A lysine on a helix of V-type ATP synthase subunit F from Clostridia marks this binding site, offering a hydrocarbon stem and a charged tip among neighbouring leucines and glutamates. The binder is a nanobody. All structures and binding effects here come from computation and would need confirming by experiment.

Target sequence: MNRVAVIGDRDSVMGFRALGMESMEATSRTDILACLERVVGEGYAVVFITEPAAALVMDKIAELRPLRLPAVVPIPSTHGSLGIGMEQVKETVKKAVGIDILGFDS

Starting nanobody: EVQLVESGGGLVQPGGSLTLSCAASGSTLRIYVMAWYRQAPGKKRELVAEIRYDGDAKYMDSVKGRFTISRDNAKNSVYLQMNSLRAEDTAVYYCAARRLFSDSDDYSHWGQGTLVTVSS

Here is the predicted structure of the unmutated complex.
């Protein structure tokens, strides 16, 4: 119903399982496209995707409308920062999921 | 894999109306861009109308204002409402699908076609 997924490299997506999100490891264009197809086909509400992964499929993300499900939200990968960036990314994602849910209910 | 079956074709007089239906099975249409194509004898197959997963539609110029494409994802079906039909609309009409997240924008899934004849 309000399913949320994170797509990207293993290190970037691994910590989001503690937030109750489905982690989908994908780093090739083919694997990322398969993940996006799954989230659209299964009716996910929000999908977060790391910026390197999003870059490989930007053409297909552009075909999705931002105000229709799923919402596709780019996030930074962990490659540039040890742990500190991941905590900030996790807090941003947690707030966005809460905000989106409240917005749909109004 | 998605399988597509068209219905609703037939003989109609100029100025008349028909509704074509395309029933899909084997997969949800939610992940597809759907289209109607037509092919008259001796002519190239041409795109008539296209509808995205979210309902946005595009039409060839000669059918704008006369034809309406729609989709019902709950019934896994796509429709083409054809009004003010003309003799030049006579063709076999094909339902087609392409995956939204494919590397190719080519339509890869096709129905068998349904014949529409517009004649006095």
């Amino acid at each position: 119903m309000n399913r949320v997924a994170v797509i990207g490299d293993r290190d970037s997506v691994m910590g989001f399982r503690a937030l109750g999100m489905e982690s989908m490891e994908a780093t090739s264009r083919t694997d990322i496209l398969a993940c996006l197809e799954r989230v659209v086909g299964e009716g996910y509400a929000v999908v977060f995707i790391t910026e390197p992964a999003a870059a490989l499929v930007m053409d297909k993300i552009a075909e999705l409308r931002p105000l229709r499900l799923p919402a596709v939200v780019p996030i930074p990968s962990t490659h540039g920062s040890l742990g500190i960036g991941m905590e900030q990314v996790k807090e941003t994602v947690k707030k966005a999921v809460g905000i989106d849910i409240l917005g749909f209910d109004s | 894999e998605v399988q597509l079956v068209e219905s609703g074709g037939g003989l109609v007089q100029p100025g008349g109306s028909l509704t074509l239906s395309c029933a899909a099975s084997g997969s949800t249409l939610r992940i597809y861009v759907m289209a109607w194509y037509r092919q008259a004898p001796g002519k190239k197959r041409e795109l008539v109308a296209e509808i995205r997963y979210d309902g946005d539609a595009k039409y060839m110029d000669s059918v704008k204002g006369r034809f309406t494409i729609s989709r019902d994802n709950a019934k896994n079906s796509v429709y083409l409402q054809m009004n003010s039909l003309r003799a030049e609309d006579t063709a076999v009409y094909y339902c087609a699908a392409r995956r939204l997240f494919s590397d190719s924008d080519d339509y890869s899934h096709w129905g068998q076609g349904t014949l529409v004849t517009v004649s006095s």

Numbering runs sequentially along each chain, not by an antibody scheme. Each design makes swaps in the parent sequence, the best nanobody so far.

## Design 1

Q: What follows from I to K at position 31 in CDR1, plus S to D at position 102 in CDR3?

A: The pair is predicted to be deleterious. Binder I31 rests against target E37, and binder S102 makes a backbone hydrogen bond to target K60. The variant cannot be placed reliably, so contacts do not explain the loss.

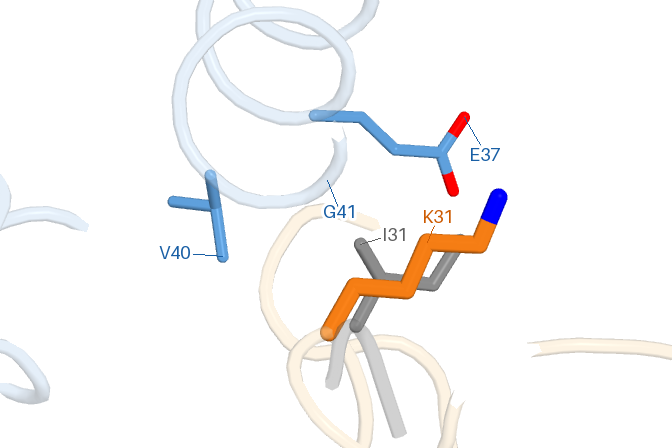
I to K at position 31, with the old side chain gray, the new one orange, and target E37, V40 and G41 blue. The close-ups each come from a single predicted structure, whose polar contacts are dashed; a bond that most other predictions lack is treated as absent in the text.

## Design 2

Q: How does F to Y at position 101 in CDR3 fare?

A: It is predicted to be deleterious. Binder F101 nestles among target L33, L36, E37, V40, K60 and L64. Tyrosine yields no trustworthy pose, perhaps because its hydroxyl is costly to bury in this largely nonpolar pocket.

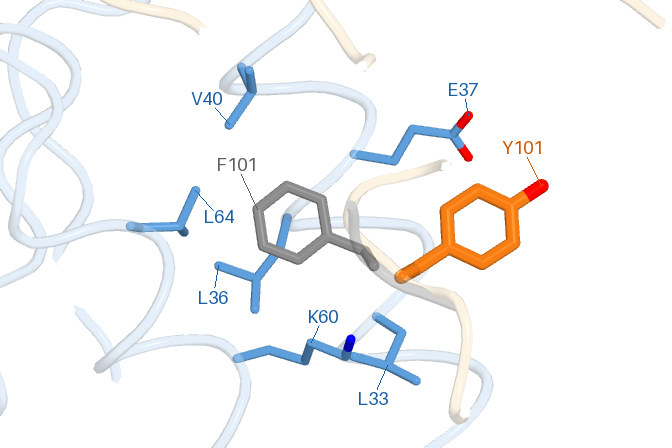
F to Y at position 101, among target L33, L36, E37, V40, K60 and L64.

## Design 3

Q: What about R to G at position 30 in CDR1, with S to Y at position 102?

A: The predicted effect is deleterious. Binder R30 only grazes target V40, G41 and G43, while binder S102 bonds to target K60. The new pose is uncertain, and neither swap can be singled out.

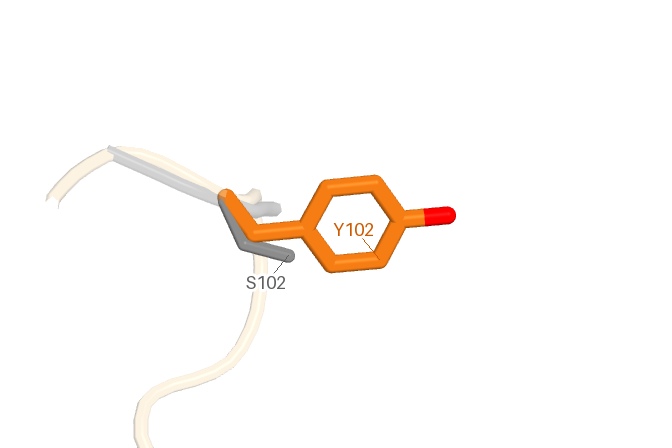
S to Y at position 102, with no target residue near enough to draw.

## Design 4

Q: What does Y to L at position 53 in CDR2 do?

A: It is predicted to be strongly beneficial, and joins the parent sequence. Tyrosine lies against target L64, whereas leucine meets target L67. Binder R52 gains a salt bridge to target E63, binder D54 reaches target P66, and binder D105 no longer sits near the like charge of target E63. The smaller side chain may let the whole interface settle.

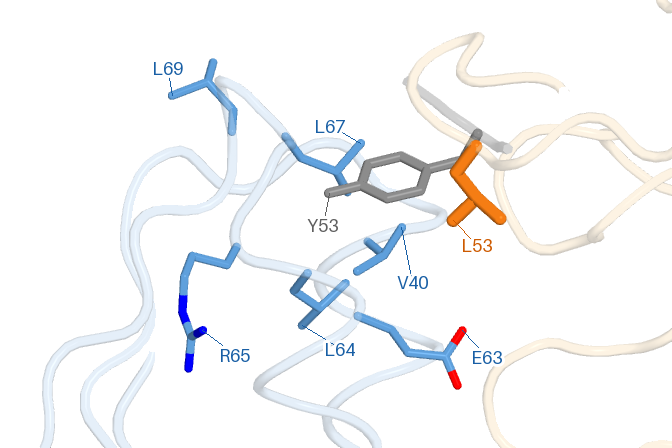
Y to L at position 53, near target E63, L64 and L67.

## Design 5

Q: What happens with I to K at position 31 and R to H at position 99 in CDR3?

A: Together they are predicted to be strongly deleterious. Binder I31 touches target E37 and V40, and binder R99 pairs with that glutamate. No dependable pose emerges, but mostly uncharged histidine would probably forfeit the salt bridge.

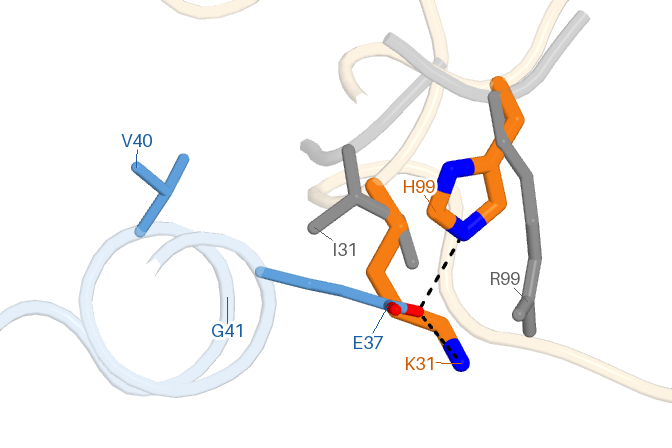
I to K at position 31 and R to H at position 99, near target E37, V40 and G41.

## Design 6

Q: How does I to L at position 31 compare?

A: The prediction is strongly deleterious. Leucine keeps contact with target V40 but leaves target E37, and binder R30 loses its hydrogen bond to the backbone of target G41. Moving a side-chain branch may be enough to shift CDR1.

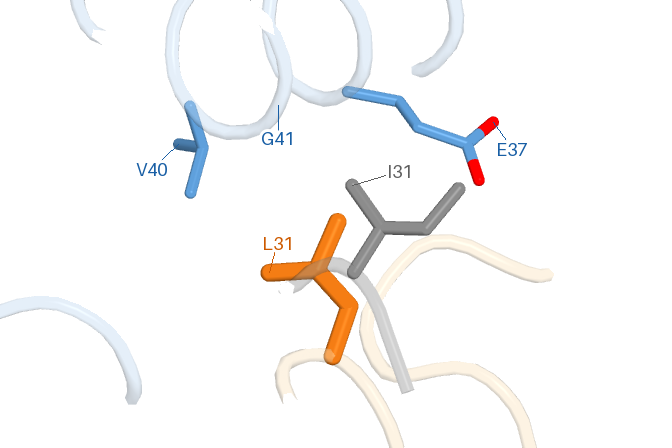
I to L at position 31, beside target E37, V40 and G41.

## Design 7

Q: What comes of R to F at position 52 in CDR2?

A: This swap is predicted to be deleterious. The salt bridge to target E63 disappears, phenylalanine finds no lasting partner, and binder D54 leaves target P66. Positive charge appears useful here.

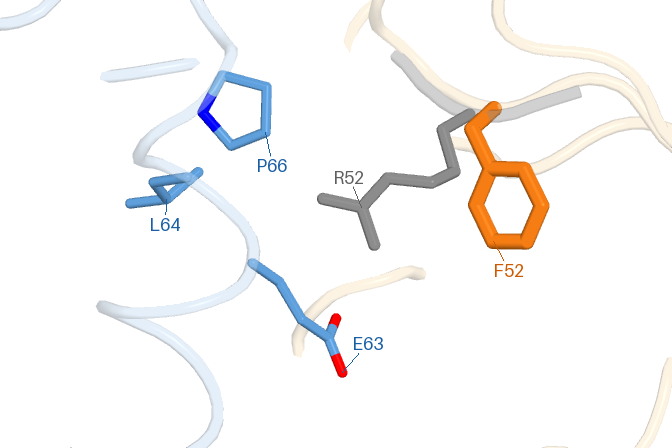
R to F at position 52, near target E63, L64 and P66.

## Design 8

Q: How do R to Q at position 30 and R to H at position 99 fare?

A: They are predicted to be strongly deleterious. Glutamine drops the bond to target G41 and merely brushes target L67. Histidine touches target E37 without a salt bridge. Binder L100 and D103 gain packing while binder I31 and D54 lose some, which apparently leaves the missing polar bonds uncompensated.

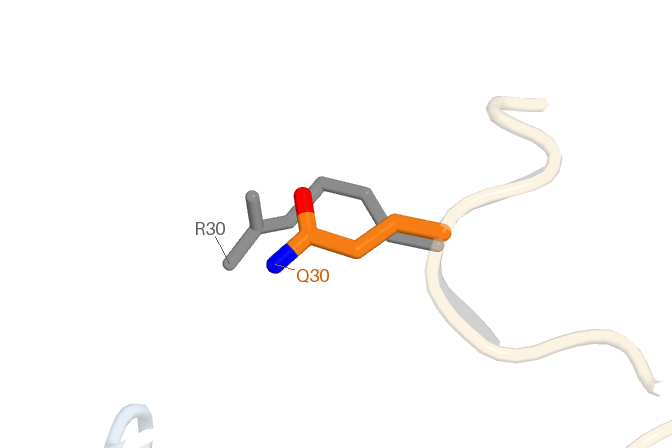
R to Q at position 30, with the old binder overlaid on the new pose and no target residue near enough to draw.

## Design 9

Q: What does F to Y at position 101 do now that the binder carries L53?

A: Here it is predicted to be strongly deleterious. Phenylalanine occupies the same pocket, and tyrosine again has no reliable placement. The repeat suggests that the pocket disfavors a hydroxyl.

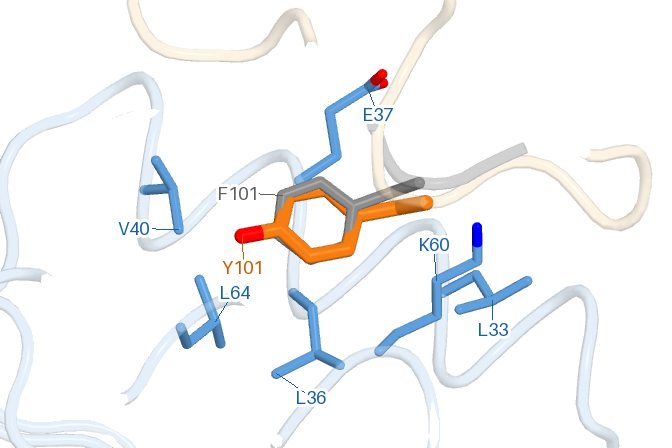
F to Y at position 101, with target L33, L36, V40 and L64.

## Design 10

Q: What is the effect of D to S at position 54 in CDR2?

A: It is predicted to be beneficial and is carried forward. Serine stays against target P66 but releases target L67. Binder T28 now meets target G41, as binder R30 loses its bond there. A small, uncharged residue may better suit this nonpolar stretch of target loop.

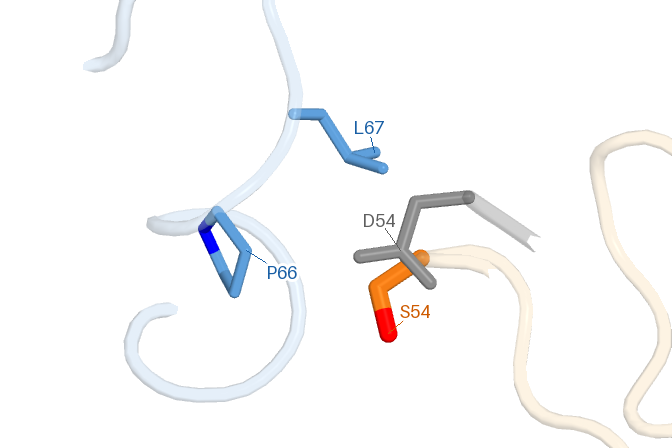
D to S at position 54, beside target P66 and L67.

## Design 11

Q: With binder S54 in place, what does I to L at position 31 do?

A: This time it is predicted to be neutral, and isoleucine stays. Leucine retains target E37 and V40 and adds target G41, which binder T28 loses. That trade may cancel out. Comparison with design 6 shows that a swap's effect can depend on the surrounding sequence.

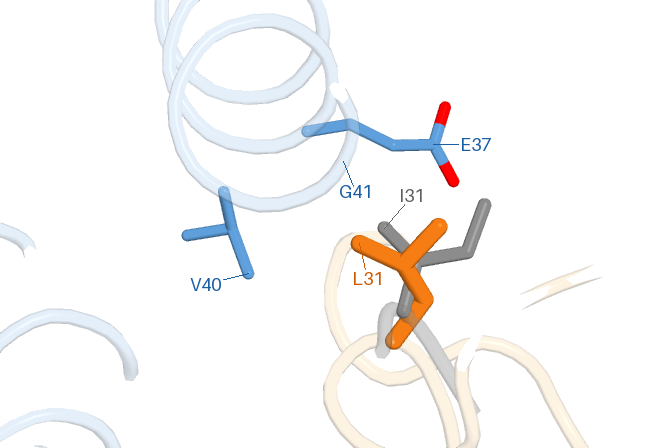
I to L at position 31, with target E37, V40 and G41.

## Design 12

Q: What about R to L at position 30 with L to W at position 53?

A: The combination is predicted to be strongly deleterious. Binder position 30 gives up a hydrogen bond to the backbone of target V40. Tryptophan spreads beyond target L67 onto E63, L64 and P66, but binder S102 loses its bond to target K60. The bulky ring may displace CDR3, though its effect is not isolated.

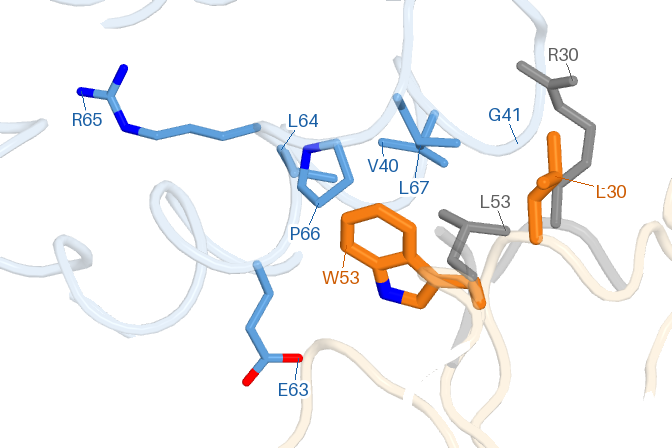
L to W at position 53 and R to L at position 30, near target V40, E63, L64, P66 and L67.

## Design 13

Q: How does L to F at position 53 fare?

A: A deleterious effect is predicted. The ring exchanges target L67 for V40, L64 and L69, suggesting that where this side chain fits matters more than how widely it reaches.

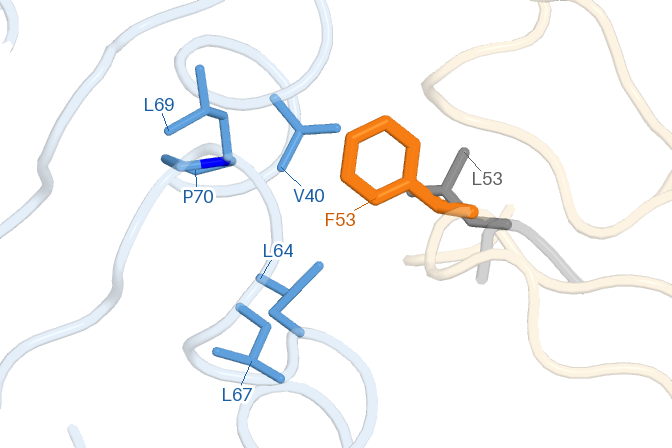
L to F at position 53, among target V40, L64, L67 and L69.

## Design 14

Q: What follows from R to L at position 30 plus V to I at position 33, both in CDR1?

A: The pair is predicted to be beneficial, and both enter the parent sequence. Leucine replaces arginine's bond to target V40 with glancing contact at target V40 and L67. Neither residue at binder position 33 consistently touches the target. The contacts do not explain the gain, and neither swap earns sole credit.

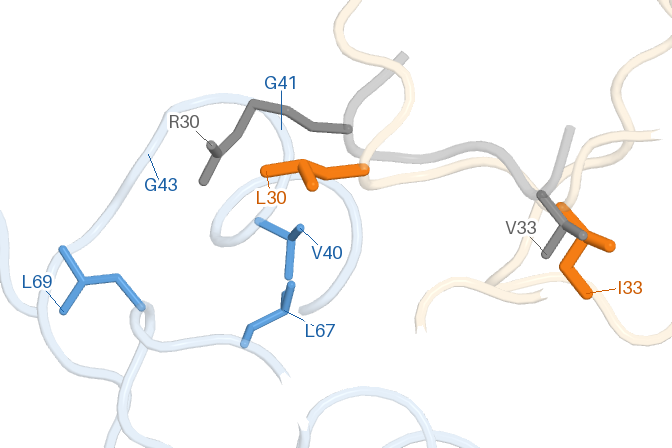
R to L at position 30 and V to I at position 33, with target V40, G41 and L67.

## Design 15

Q: What happens with L to Y at position 53, restoring the starting residue?

A: The reversal is predicted to be deleterious. Tyrosine keeps target L67, adds target V40 and L64, and hydrogen bonds to the backbone of target L69. Those additions do not account for the loss, but aromatic bulk may again fit poorly.

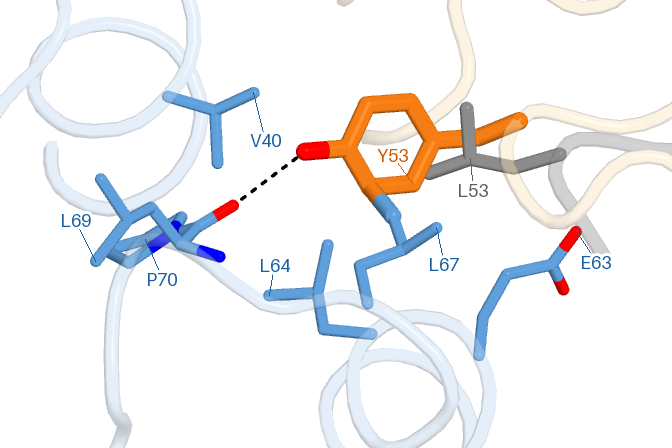
L to Y at position 53, among target V40, L64, L67 and L69.

## Design 16

Q: What does L to W at position 100 in CDR3 do?

A: It is predicted to be strongly deleterious. Like leucine, tryptophan makes a backbone hydrogen bond to target K60 and touches target E63. It adds packing against target K60 and L64 and a hydrogen bond to target E63. However, binder F101 loses target K60 and L64, so the larger ring seems to crowd its neighbour.

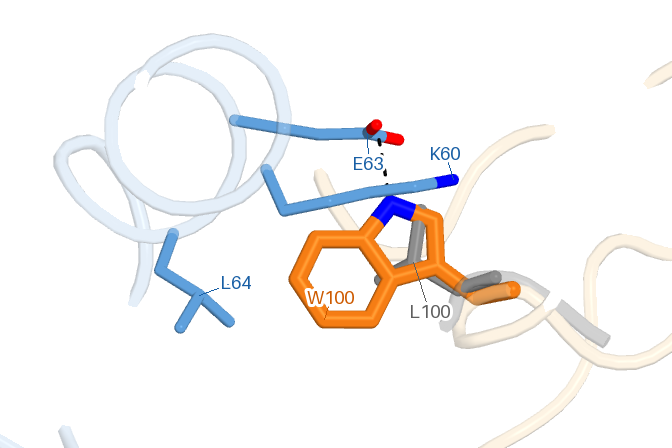
L to W at position 100, beside target K60, E63 and L64.

## Design 17

Q: And L to K at position 100?

A: Lysine is also predicted to be strongly deleterious. The backbone bond survives, and packing against target E63 becomes a salt bridge. That pairing may not repay the loss of nonpolar cover or the cost of taking a charge out of water.

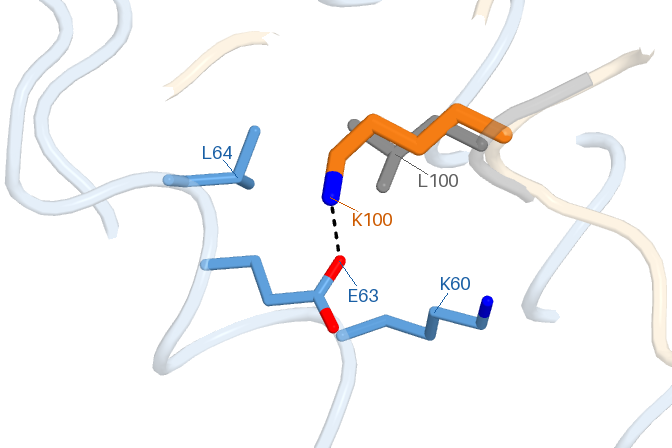
L to K at position 100, beside target K60, E63 and L64.

## Design 18

Q: How does D to I at position 103 in CDR3 compare?

A: The swap is predicted to be deleterious. Aspartate lies against target R29 in a salt bridge, whereas isoleucine only skims target T30 and L33. Losing the charge pair is the likely cause.

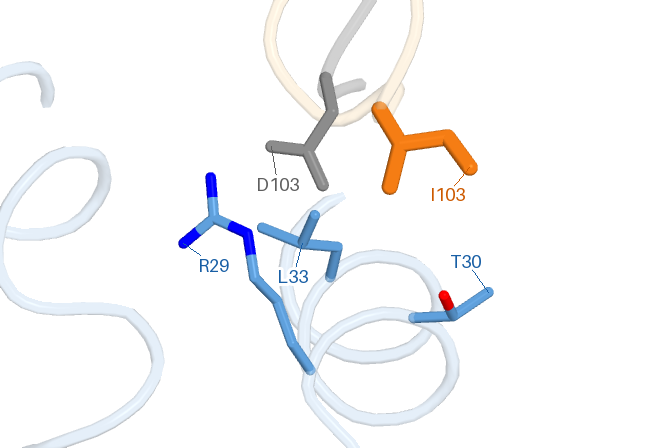
D to I at position 103, near target R29, T30 and L33.

## Design 19

Q: What comes of R to E at position 52 with R to Y at position 99?

A: The predicted result is strongly deleterious. These binder arginines form salt bridges with target E63 and E37, respectively. No credible pose is found, plausibly because both bridges go and the new glutamate repels target E63.

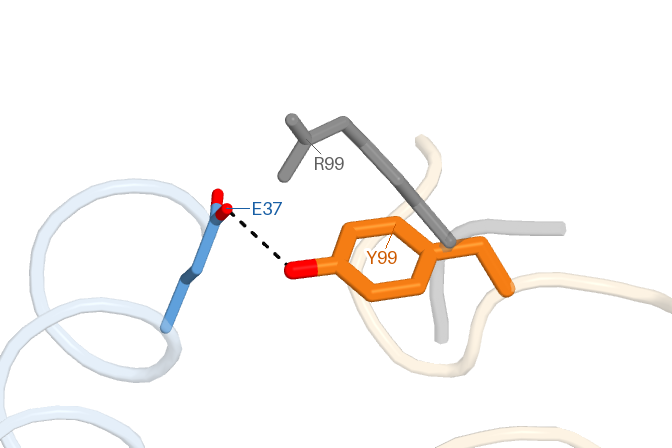
R to Y at position 99, beside target E37.

## What the target wants

Design 14 is the best overall. Its swaps are together predicted to be strongly beneficial relative to the start: R to L at position 30, V to I at position 33, Y to L at position 53 and D to S at position 54.

Final nanobody: EVQLVESGGGLVQPGGSLTLSCAASGSTLLIYIMAWYRQAPGKKRELVAEIRLSGDAKYMDSVKGRFTISRDNAKNSVYLQMNSLRAEDTAVYYCAARRLFSDSDDYSHWGQGTLVTVSS

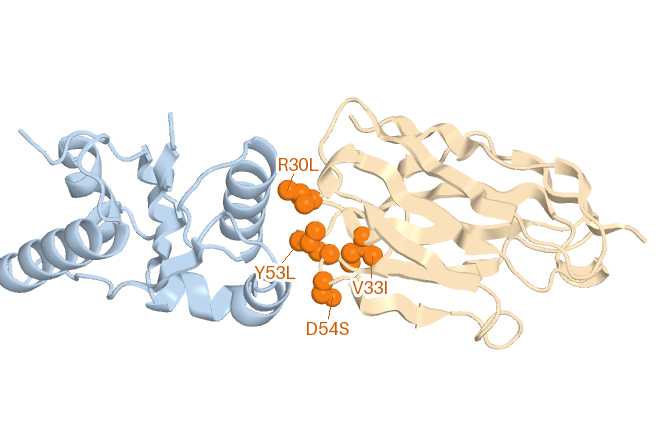
The final complex, with the target pale blue, the binder pale orange and side chains that differ from the start as orange spheres.

The predictions favor binder F101 in the nonpolar pocket, flanked by L100 and S102 with their backbone hydrogen bonds to target K60. Around this core they favor opposite charges, with binder R52, R99 and D103 facing target E63, E37 and R29, respectively. Binder I31 and L53 supply aliphatic contact with target V40 and L67, and small, uncharged serine is preferred to aspartate at binder position 54.

The predictions argue against a hydroxyl on the ring at binder position 101, aromatics at 53, tryptophan or lysine at 100, and removing the established salt bridges. Extra contacts alone are a poor guide to predicted binding, especially when they disturb CDR3.